# Reading a nanobody interface on PqqD

The surface covered by this nanobody combines an exposed strand edge with the side of a neighboring helix, with nonpolar side chains between them and charged ones around the rim. It belongs to PqqD from Methylobacteriaceae, a peptide chaperone of pyrroloquinoline quinone biosynthesis.

Target sequence: MAAGDRPRLPRGVRLRNDETRGKWVLLAPERTFDLDDNAVAVLKLVDGARSVADIADELGKTYAADPRAIEADILVMLEGLAEKRVLER

Starting nanobody, 118 residues: QVQLQESGGGLVQAGGSLRLSCAASGTTVDIGYMGWYRQAPGKERELVAGIIADYVKEYADSVKSRFTISRDNAKNTVYLQMNSLKPEDTAVYYCAAILDFRTGYYYWGQGTQVTVSS

Predicted starting complex, target first:
Amino acid sequence: MAAGDRPRLPRGVRLRNDETRGKWVLLAPERTFDLDDNAVAVLKLVDGARSVADIADELGKTYAADPRAIEADILVMLEGLAEKRVLER
Amino acid sequence: QVQLQESGGGLVQAGGSLRLSCAASGTTVDIGYMGWYRQAPGKERELVAGIIADYVKEYADSVKSRFTISRDNAKNTVYLQMNSLKPEDTAVYYCAAILDFRTGYYYWGQGTQVTVSS
């Protein structure tokens, strides 16, 4: 995974708000991942068109934070999700 | 060289609780993934719980709501709180870590035995 990659969710993987539990999850066939608020903010911008650098730039503006520090953090998360086969680059 | 050391295993009655700990040493960089796996005799090693970059947690369906994974990055330590234990939870529990997701290479601890008696 690199800053120029344009990640997307694979077919059958969806971001969902579990209203009963009041939390967001990433749903995949026979798998569920519990997400904190930061993971949700990143995954809402994952659309196959934004690069990782674009996502970091947007989050940097939204949270008034250094976009290159955000980029480094989200690359680790996105690489982990790709290793778990619930994200495509 | 990365080393993982588990602790907290033992014998417990059904319905009881245990807390497993796994300390990582031999690296000064943050570890992107840490997780717990278990293996009962004659069965394949299976995922129990994992945590990715402190943001994303995954649990096996059989332990969801009973087990909680947490992590203290300052100590490079992952924990597994195991509540409402059942005899079916009896296994050797292994800590795992991935430093470089591109390789998919897992570092493994030596394992700690958990035995749940009825």

All structures and binding outcomes here were predicted by computer, and none was measured. Residues are numbered sequentially along each chain, not by an antibody scheme. Each trial mutated the working design, meaning the best binder so far.

## Trial 1: Glu58Lys and Ile98Asn

The binder's Glu58, in CDR2, formed salt bridges with target Arg31 and Lys84 and lay against Phe33, while its Ile98, in CDR3, had no stable contact. Engineered into the working design, the two mutations were predicted to loosen binding greatly and were dropped.

No reliable binding arrangement emerged. A lysine between two positive target residues would probably be repelled, although Ile98Asn may have contributed.

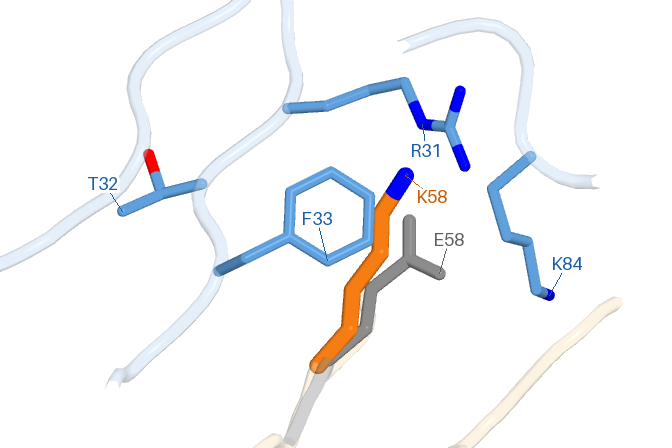
Glu58Lys is overlaid on the earlier pose, with the old side chain gray, the new one orange, and target Arg31, Phe33 and Lys84 blue. Each close-up shows one of several predicted models, with close polar atoms joined by dashes; the discussion ignores those that don't recur across predictions.

## Trial 2: Phe101Pro

The binder's Phe101, in CDR3, rested on the target helix at Val76, Glu79, Gly80 and Glu83. The Phe101Pro variant's predicted binding fell far short of the working design's, so phenylalanine stayed.

Proline reached only the two glutamates. Its ring restricts the backbone and may have distorted the loop.

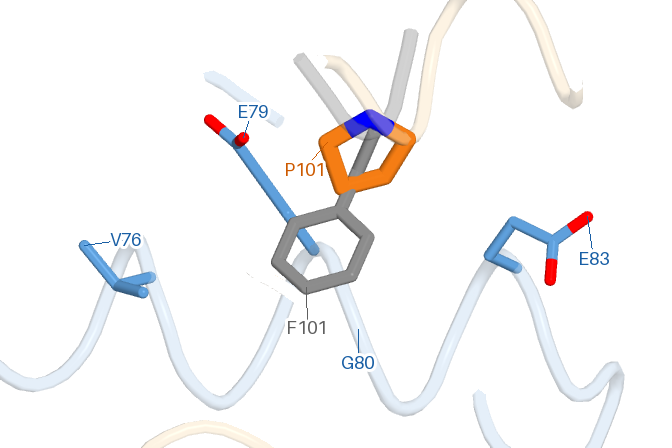
Phe101Pro is shown with target Val76, Glu79, Gly80 and Glu83.

## Trial 3: Val56Asp and Phe101Ile

The binder's Val56, in CDR2, sat among target Phe33, Leu35, Met77 and Leu81, while its Phe101 lay on the helix. The expected effect of the pair was much weaker binding, and neither was kept.

The variant could not be placed with confidence. Burying a charge in a nonpolar patch is costly, which makes aspartate a plausible cause, but its effect was not isolated.

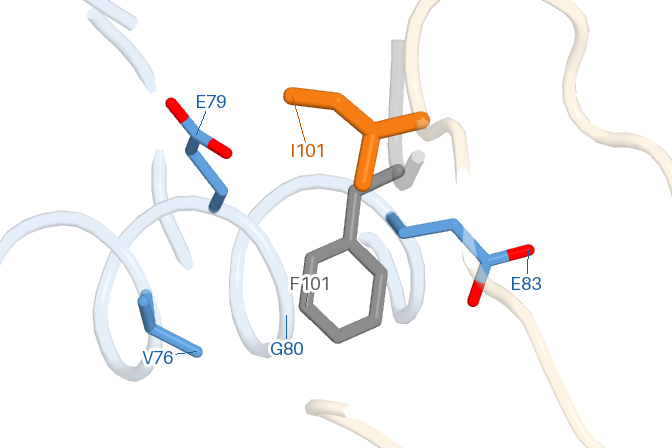
Phe101Ile is overlaid on the earlier pose beside target Val76, Glu79, Gly80 and Glu83.

## Trial 4: Ala53Ile

The binder's Ala53, in CDR2, touched target Val76. Modelled binding after Ala53Ile was stronger, and the mutation joined the working design.

Isoleucine kept that contact and also reached target Met77. The larger side chain probably covered more of the helix's nonpolar surface.

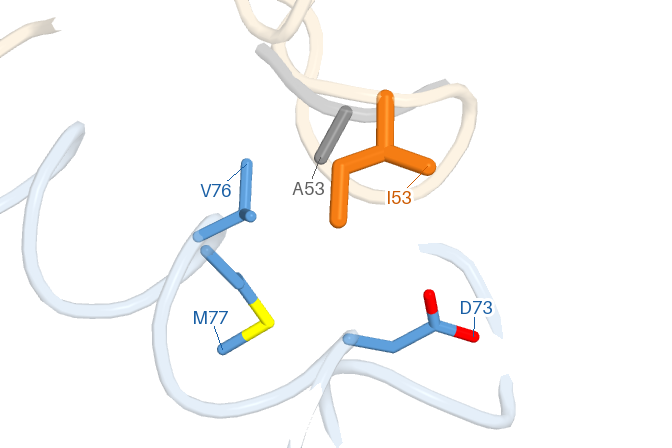
Ala53Ile is shown with target Asp73, Val76 and Met77.

## Trial 5: Phe101Val

The binder's Phe101 now contacted target Glu79, Gly80 and Glu83. With Phe101Val in place, predicted binding was much weaker than for the working design, which stood unchanged.

Valine touched target Val76, Glu79 and Gly80. That small shift hardly explains the loss, though branching next to the backbone may have suited the loop poorly.

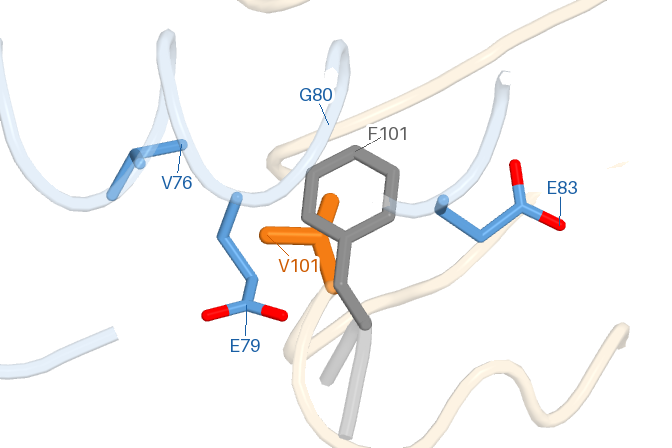
Phe101Val appears beside target Val76, Glu79, Gly80 and Glu83.

## Trial 6: Tyr106Arg

The binder's Tyr106, in CDR3, only grazed target Lys84. Introduced into the working design, Tyr106Arg loosened predicted binding and was set aside.

Arginine formed a salt bridge with target Glu83 but also came close to the positive Lys84. Repulsion may have outweighed the new attraction.

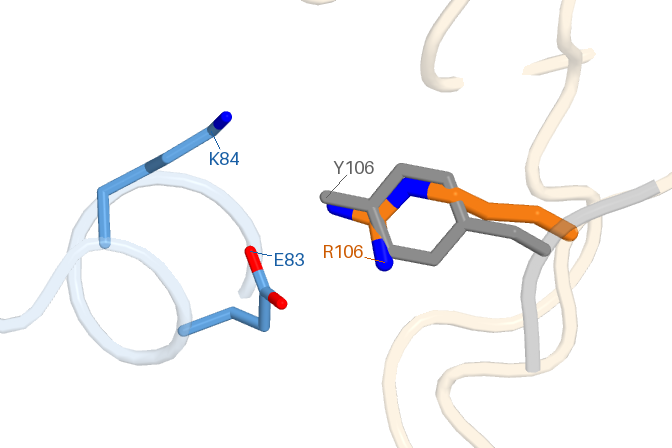
Tyr106Arg is shown with target Glu83 and Lys84.

## Trial 7: Phe101Leu

Leucine replaced the binder's ring that covered target Glu79, Gly80 and Glu83. The Phe101Leu variant's computed binding roughly paralleled the working design's, and phenylalanine was retained.

Leucine touched target Val76, Glu79 and Gly80, just as valine had, so contacts alone did not separate the two. An aromatic ring appeared dispensable, and leucine's branch, farther from the backbone, may have been easier to accommodate than valine's.

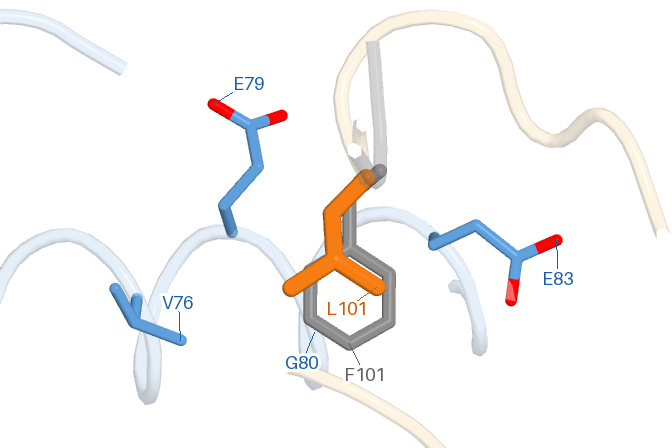
Phe101Leu is drawn with target Val76, Glu79, Gly80 and Glu83.

## Trial 8: Gly32Leu

The binder's Gly32, in CDR1, scarcely reached target Val76. The predicted effect of Gly32Leu was stronger binding, and it was carried forward.

Leucine settled against that valine, probably filling space that glycine, with no side chain, had left open.

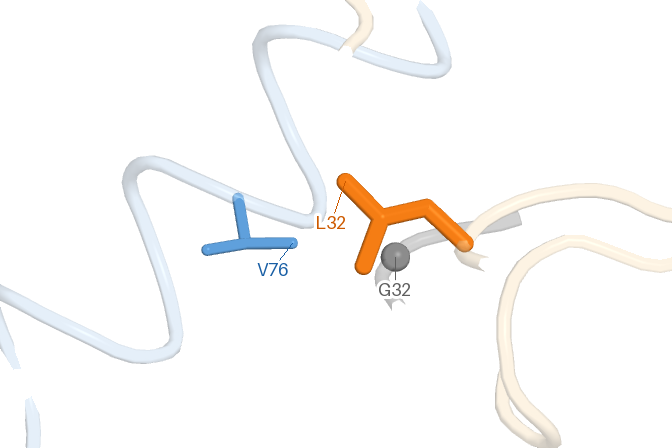
Gly32Leu is shown with target Val76.

## Trial 9: Lys57His and Tyr106Trp

The binder's Lys57, in CDR2, shared a backbone hydrogen bond with target Asp34, and its Tyr106 now hydrogen-bonded to target Lys84. Predicted binding after both mutations was much weaker, and they were discarded.

Histidine preserved the backbone bond, but tryptophan only brushed target Glu83 and Lys84, and binder Glu58 stopped packing against target Arg31. Losing either the tyrosine hydroxyl or a positive charge near the target's aspartate could have mattered.

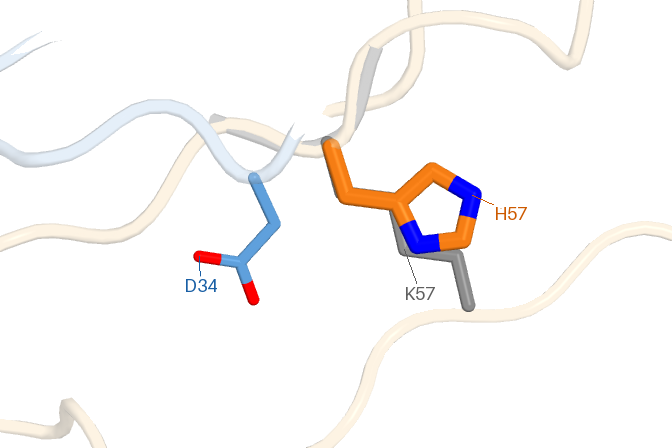
Lys57His is shown with target Asp34.

## Trial 10: Phe101Val and Arg102Tyr

In the binder's CDR3, Phe101 lay on target Glu79, Gly80 and Glu83, while the adjacent Arg102 skimmed target Glu79. Built into the working design, the pair was predicted to loosen binding sharply and was not adopted.

Valine retained only target Glu79 and tyrosine found no lasting partner, although binder Leu32 gained contact with target Gly80. Valine had already fared badly alone, so tyrosine's share remained unclear.

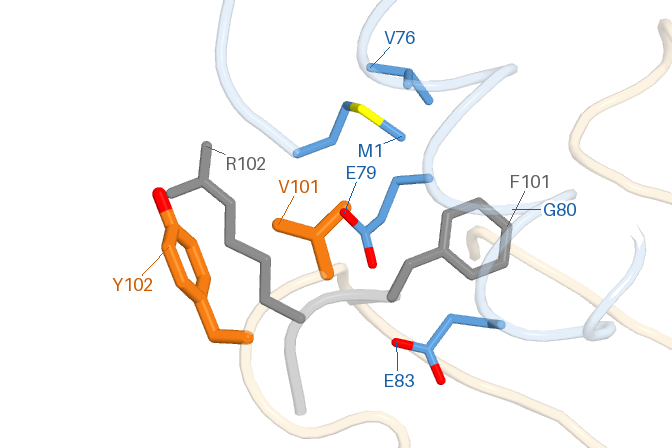
Phe101Val and Arg102Tyr appear with target Val76, Glu79, Gly80 and Glu83.

## Trial 11: Tyr33Ser and Val56Thr

The binder's Tyr33, in CDR1, leaned on target Lys84 and hydrogen-bonded to it, while its Val56 occupied the nonpolar patch. This variant's modelled binding greatly underperformed the working design's, so both original residues stayed.

No dependable placement was found. Serine is probably too short to replace tyrosine here, and threonine would bring a hydroxyl among nonpolar groups. Either could have been responsible.

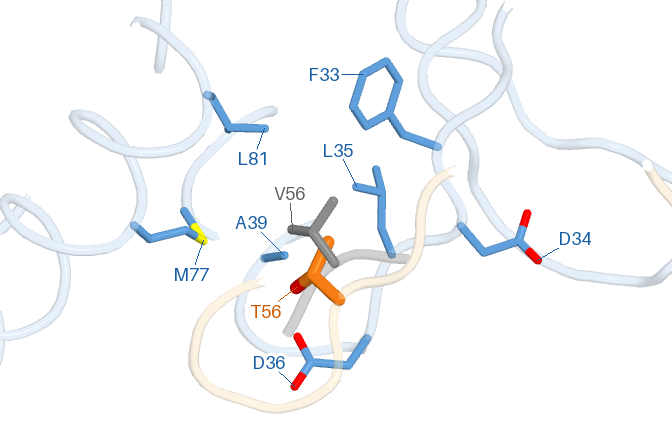
Val56Thr is overlaid on the earlier pose among target Phe33, Leu35, Met77 and Leu81.

## Trial 12: Phe101Asp

Aspartate replaced the binder's phenylalanine over target Glu79, Gly80 and Glu83. With Phe101Asp in place, computed binding was weaker than for the working design, and the mutation was dropped.

Aspartate held no stable contact, perhaps repelled by the two glutamates. Binder Leu32 gained target Glu79, but binder Leu47 and Glu58 lost packing against target Arg31, and Glu58 also against target Lys84.

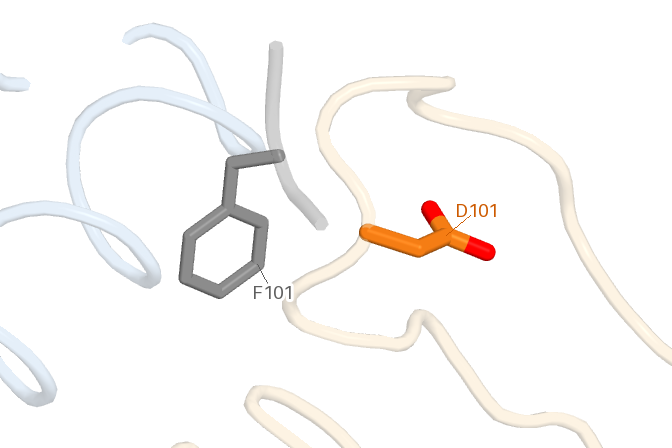
Phe101Asp is shown with the old binder overlaid on the new pose and no target residue near enough to draw.

## Trial 13: Lys57His and Tyr59Leu

The binder's Lys57 and Tyr59, in CDR2, made backbone hydrogen bonds with target Asp34 and Thr32 respectively, and the tyrosine also rested on that aspartate. The expected effect of the pair was much weaker binding, and neither was retained.

Both backbone bonds survived, but leucine missed target Asp34. Binder Ile52, Val56 and Lys64 also lost packing against target Leu81, Met77 and Thr32 respectively. Strand pairing alone seemed insufficient. Lys57His had now appeared in two large losses, but never by itself.

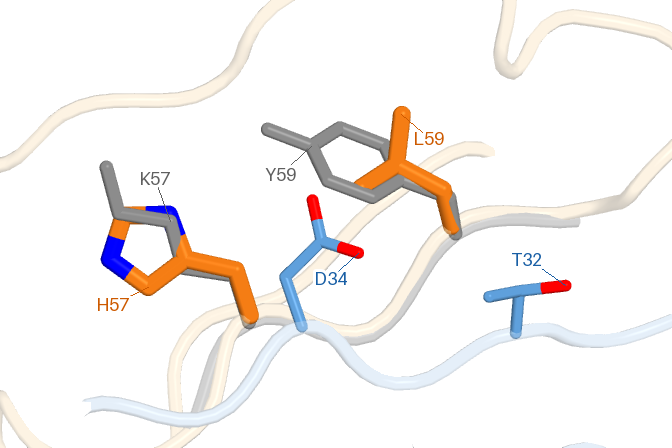
Tyr59Leu and Lys57His are shown with target Thr32 and Asp34.

## Trial 14: Leu32Gln and Tyr55His

The binder's Leu32 touched target Val76. Its Tyr55, in CDR2, lay against target Asp36 and Met77 and shared a backbone hydrogen bond with the aspartate. Predicted binding after the two mutations was stronger, and both entered the working design.

Glutamine still touched target Val76. Histidine kept the backbone bond, added another hydrogen bond to target Asp36, and contacted Asn38 in place of Met77. Binder Ile53 regained target Met77, while binder Val56 lost target Leu81 and binder Lys64 lost a hydrogen bond to target Thr32. Histidine's extra bond may have helped, but neither mutation was tested alone.

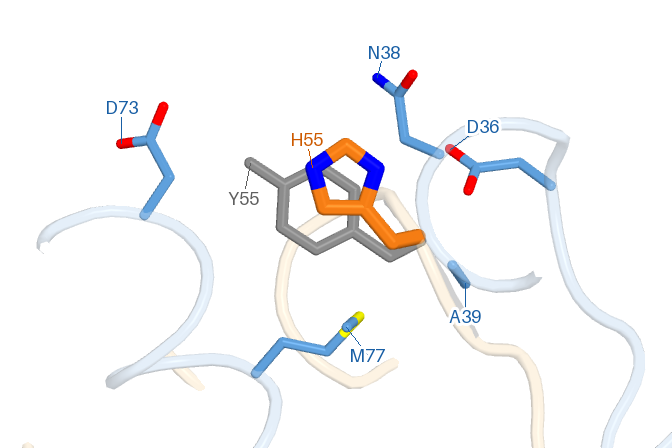
Tyr55His is shown with target Asp36, Asn38 and Met77.

## Trial 15: Ile53Met and Phe101Ser

The binder's Ile53 contacted target Met77, and its Phe101 covered target Glu79, Gly80 and Glu83. Engineered into the working design, the pair roughly preserved predicted binding and was not carried forward.

Methionine touched target Val76, and serine only Glu79. Binder Val56 regained target Leu81, and binder Ile98 reached target Glu83. These gains may have offset the missing ring, so bulk at position 101 was apparently not essential in this combination.

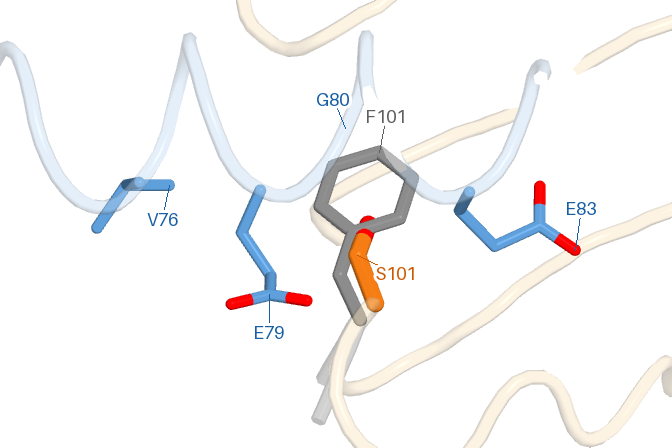
Phe101Ser is shown with target Val76, Glu79, Gly80 and Glu83.

## Trial 16: Glu58Thr

The binder's Glu58 lay against target Arg31, Phe33 and Lys84, forming salt bridges with both basic residues. The Glu58Thr variant's predicted binding fell far below the working design's, and glutamate stayed.

The variant had no trustworthy pose. Short, neutral threonine presumably could not replace the salt bridges, and this time no second mutation shared the blame.

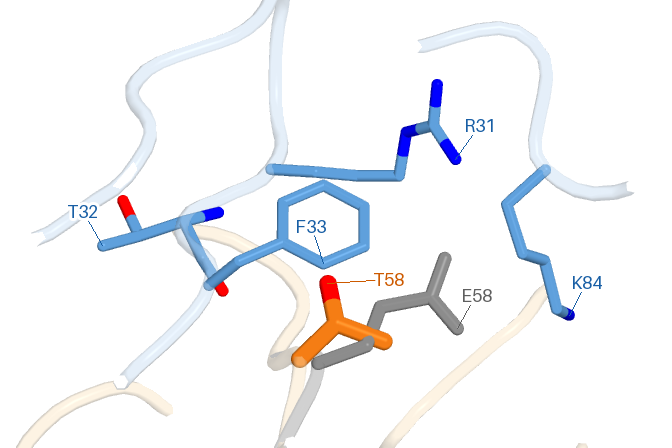
Glu58Thr is overlaid on the earlier pose near target Arg31, Phe33 and Lys84.

## Trial 17: Gly104Ala

The binder's Gly104, in CDR3, made glancing contact with target Glu83. The computed effect of Gly104Ala was binding neither clearly stronger nor weaker, so glycine remained.

Alanine's contact was equally marginal, suggesting that the added methyl group found little to cover.

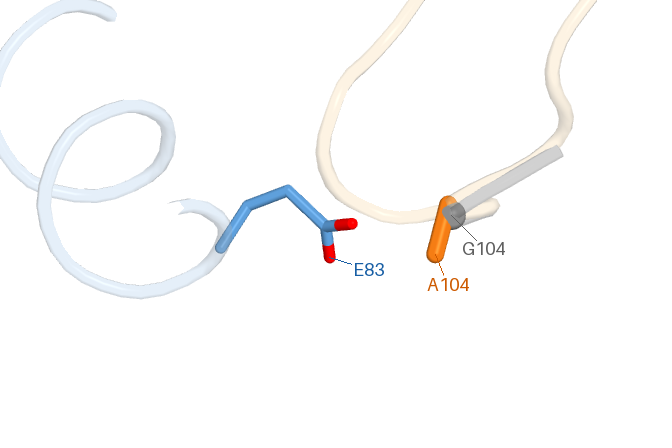
Gly104Ala is shown with target Glu83.

## Trial 18: Glu58Tyr

Tyrosine replaced the binder's glutamate that bridged target Arg31 and Lys84 beside Phe33. Predicted binding after Glu58Tyr was much weaker, and the mutation was rejected.

The nanobody adopted a different pose, with tyrosine just brushing target Ile70 and Ala72. The glutamate's charge had probably helped fix the original orientation.

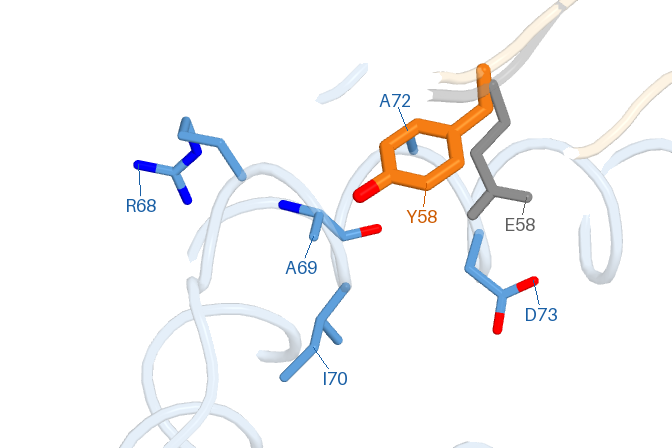
Glu58Tyr is shown near target Ile70 and Ala72, with the old binder overlaid on the new pose.

## The final design and what PqqD wants

The best design was the one from trial 14, which differed from the start by Gly32Gln, Ala53Ile and Tyr55His. Its predicted binding was far stronger than the starting nanobody's, and its interface was modelled with confidence.

Final sequence: QVQLQESGGGLVQAGGSLRLSCAASGTTVDIQYMGWYRQAPGKERELVAGIIIDHVKEYADSVKSRFTISRDNAKNTVYLQMNSLKPEDTAVYYCAAILDFRTGYYYWGQGTQVTVSS

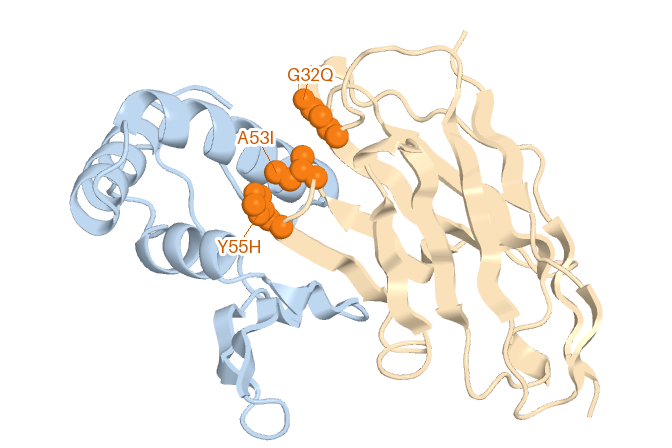
The final complex shows the target in pale blue and the binder in pale orange, with side chains that differ from the start as orange spheres.

The predictions favored a binder whose backbone at positions 55, 57, 59 and 61 paired with target Asp36, Asp34, Thr32 and Glu30. Along that stretch, the clearest need was for binder Glu58 between target Arg31 and Lys84. Paired mutations gave less direct support for nonpolar Val56, hydrogen-bonding His55, and keeping Lys57 and Tyr59 on the binder.

Against the helix, the predictions favored a larger nonpolar side chain at binder position 53 and one able to reach target Val76 at position 32. Binder Tyr33, Tyr37 and Tyr106 supplied hydrogen bonds to target Lys84. Binder position 101 accepted phenylalanine or leucine, and even serine alongside Met53.

The predictions disfavored replacing binder Glu58, placing proline, valine or aspartate at position 101, and putting arginine at position 106 beside target Lys84. Polar residues at binder position 56 also looked risky, although they were tried only with other mutations.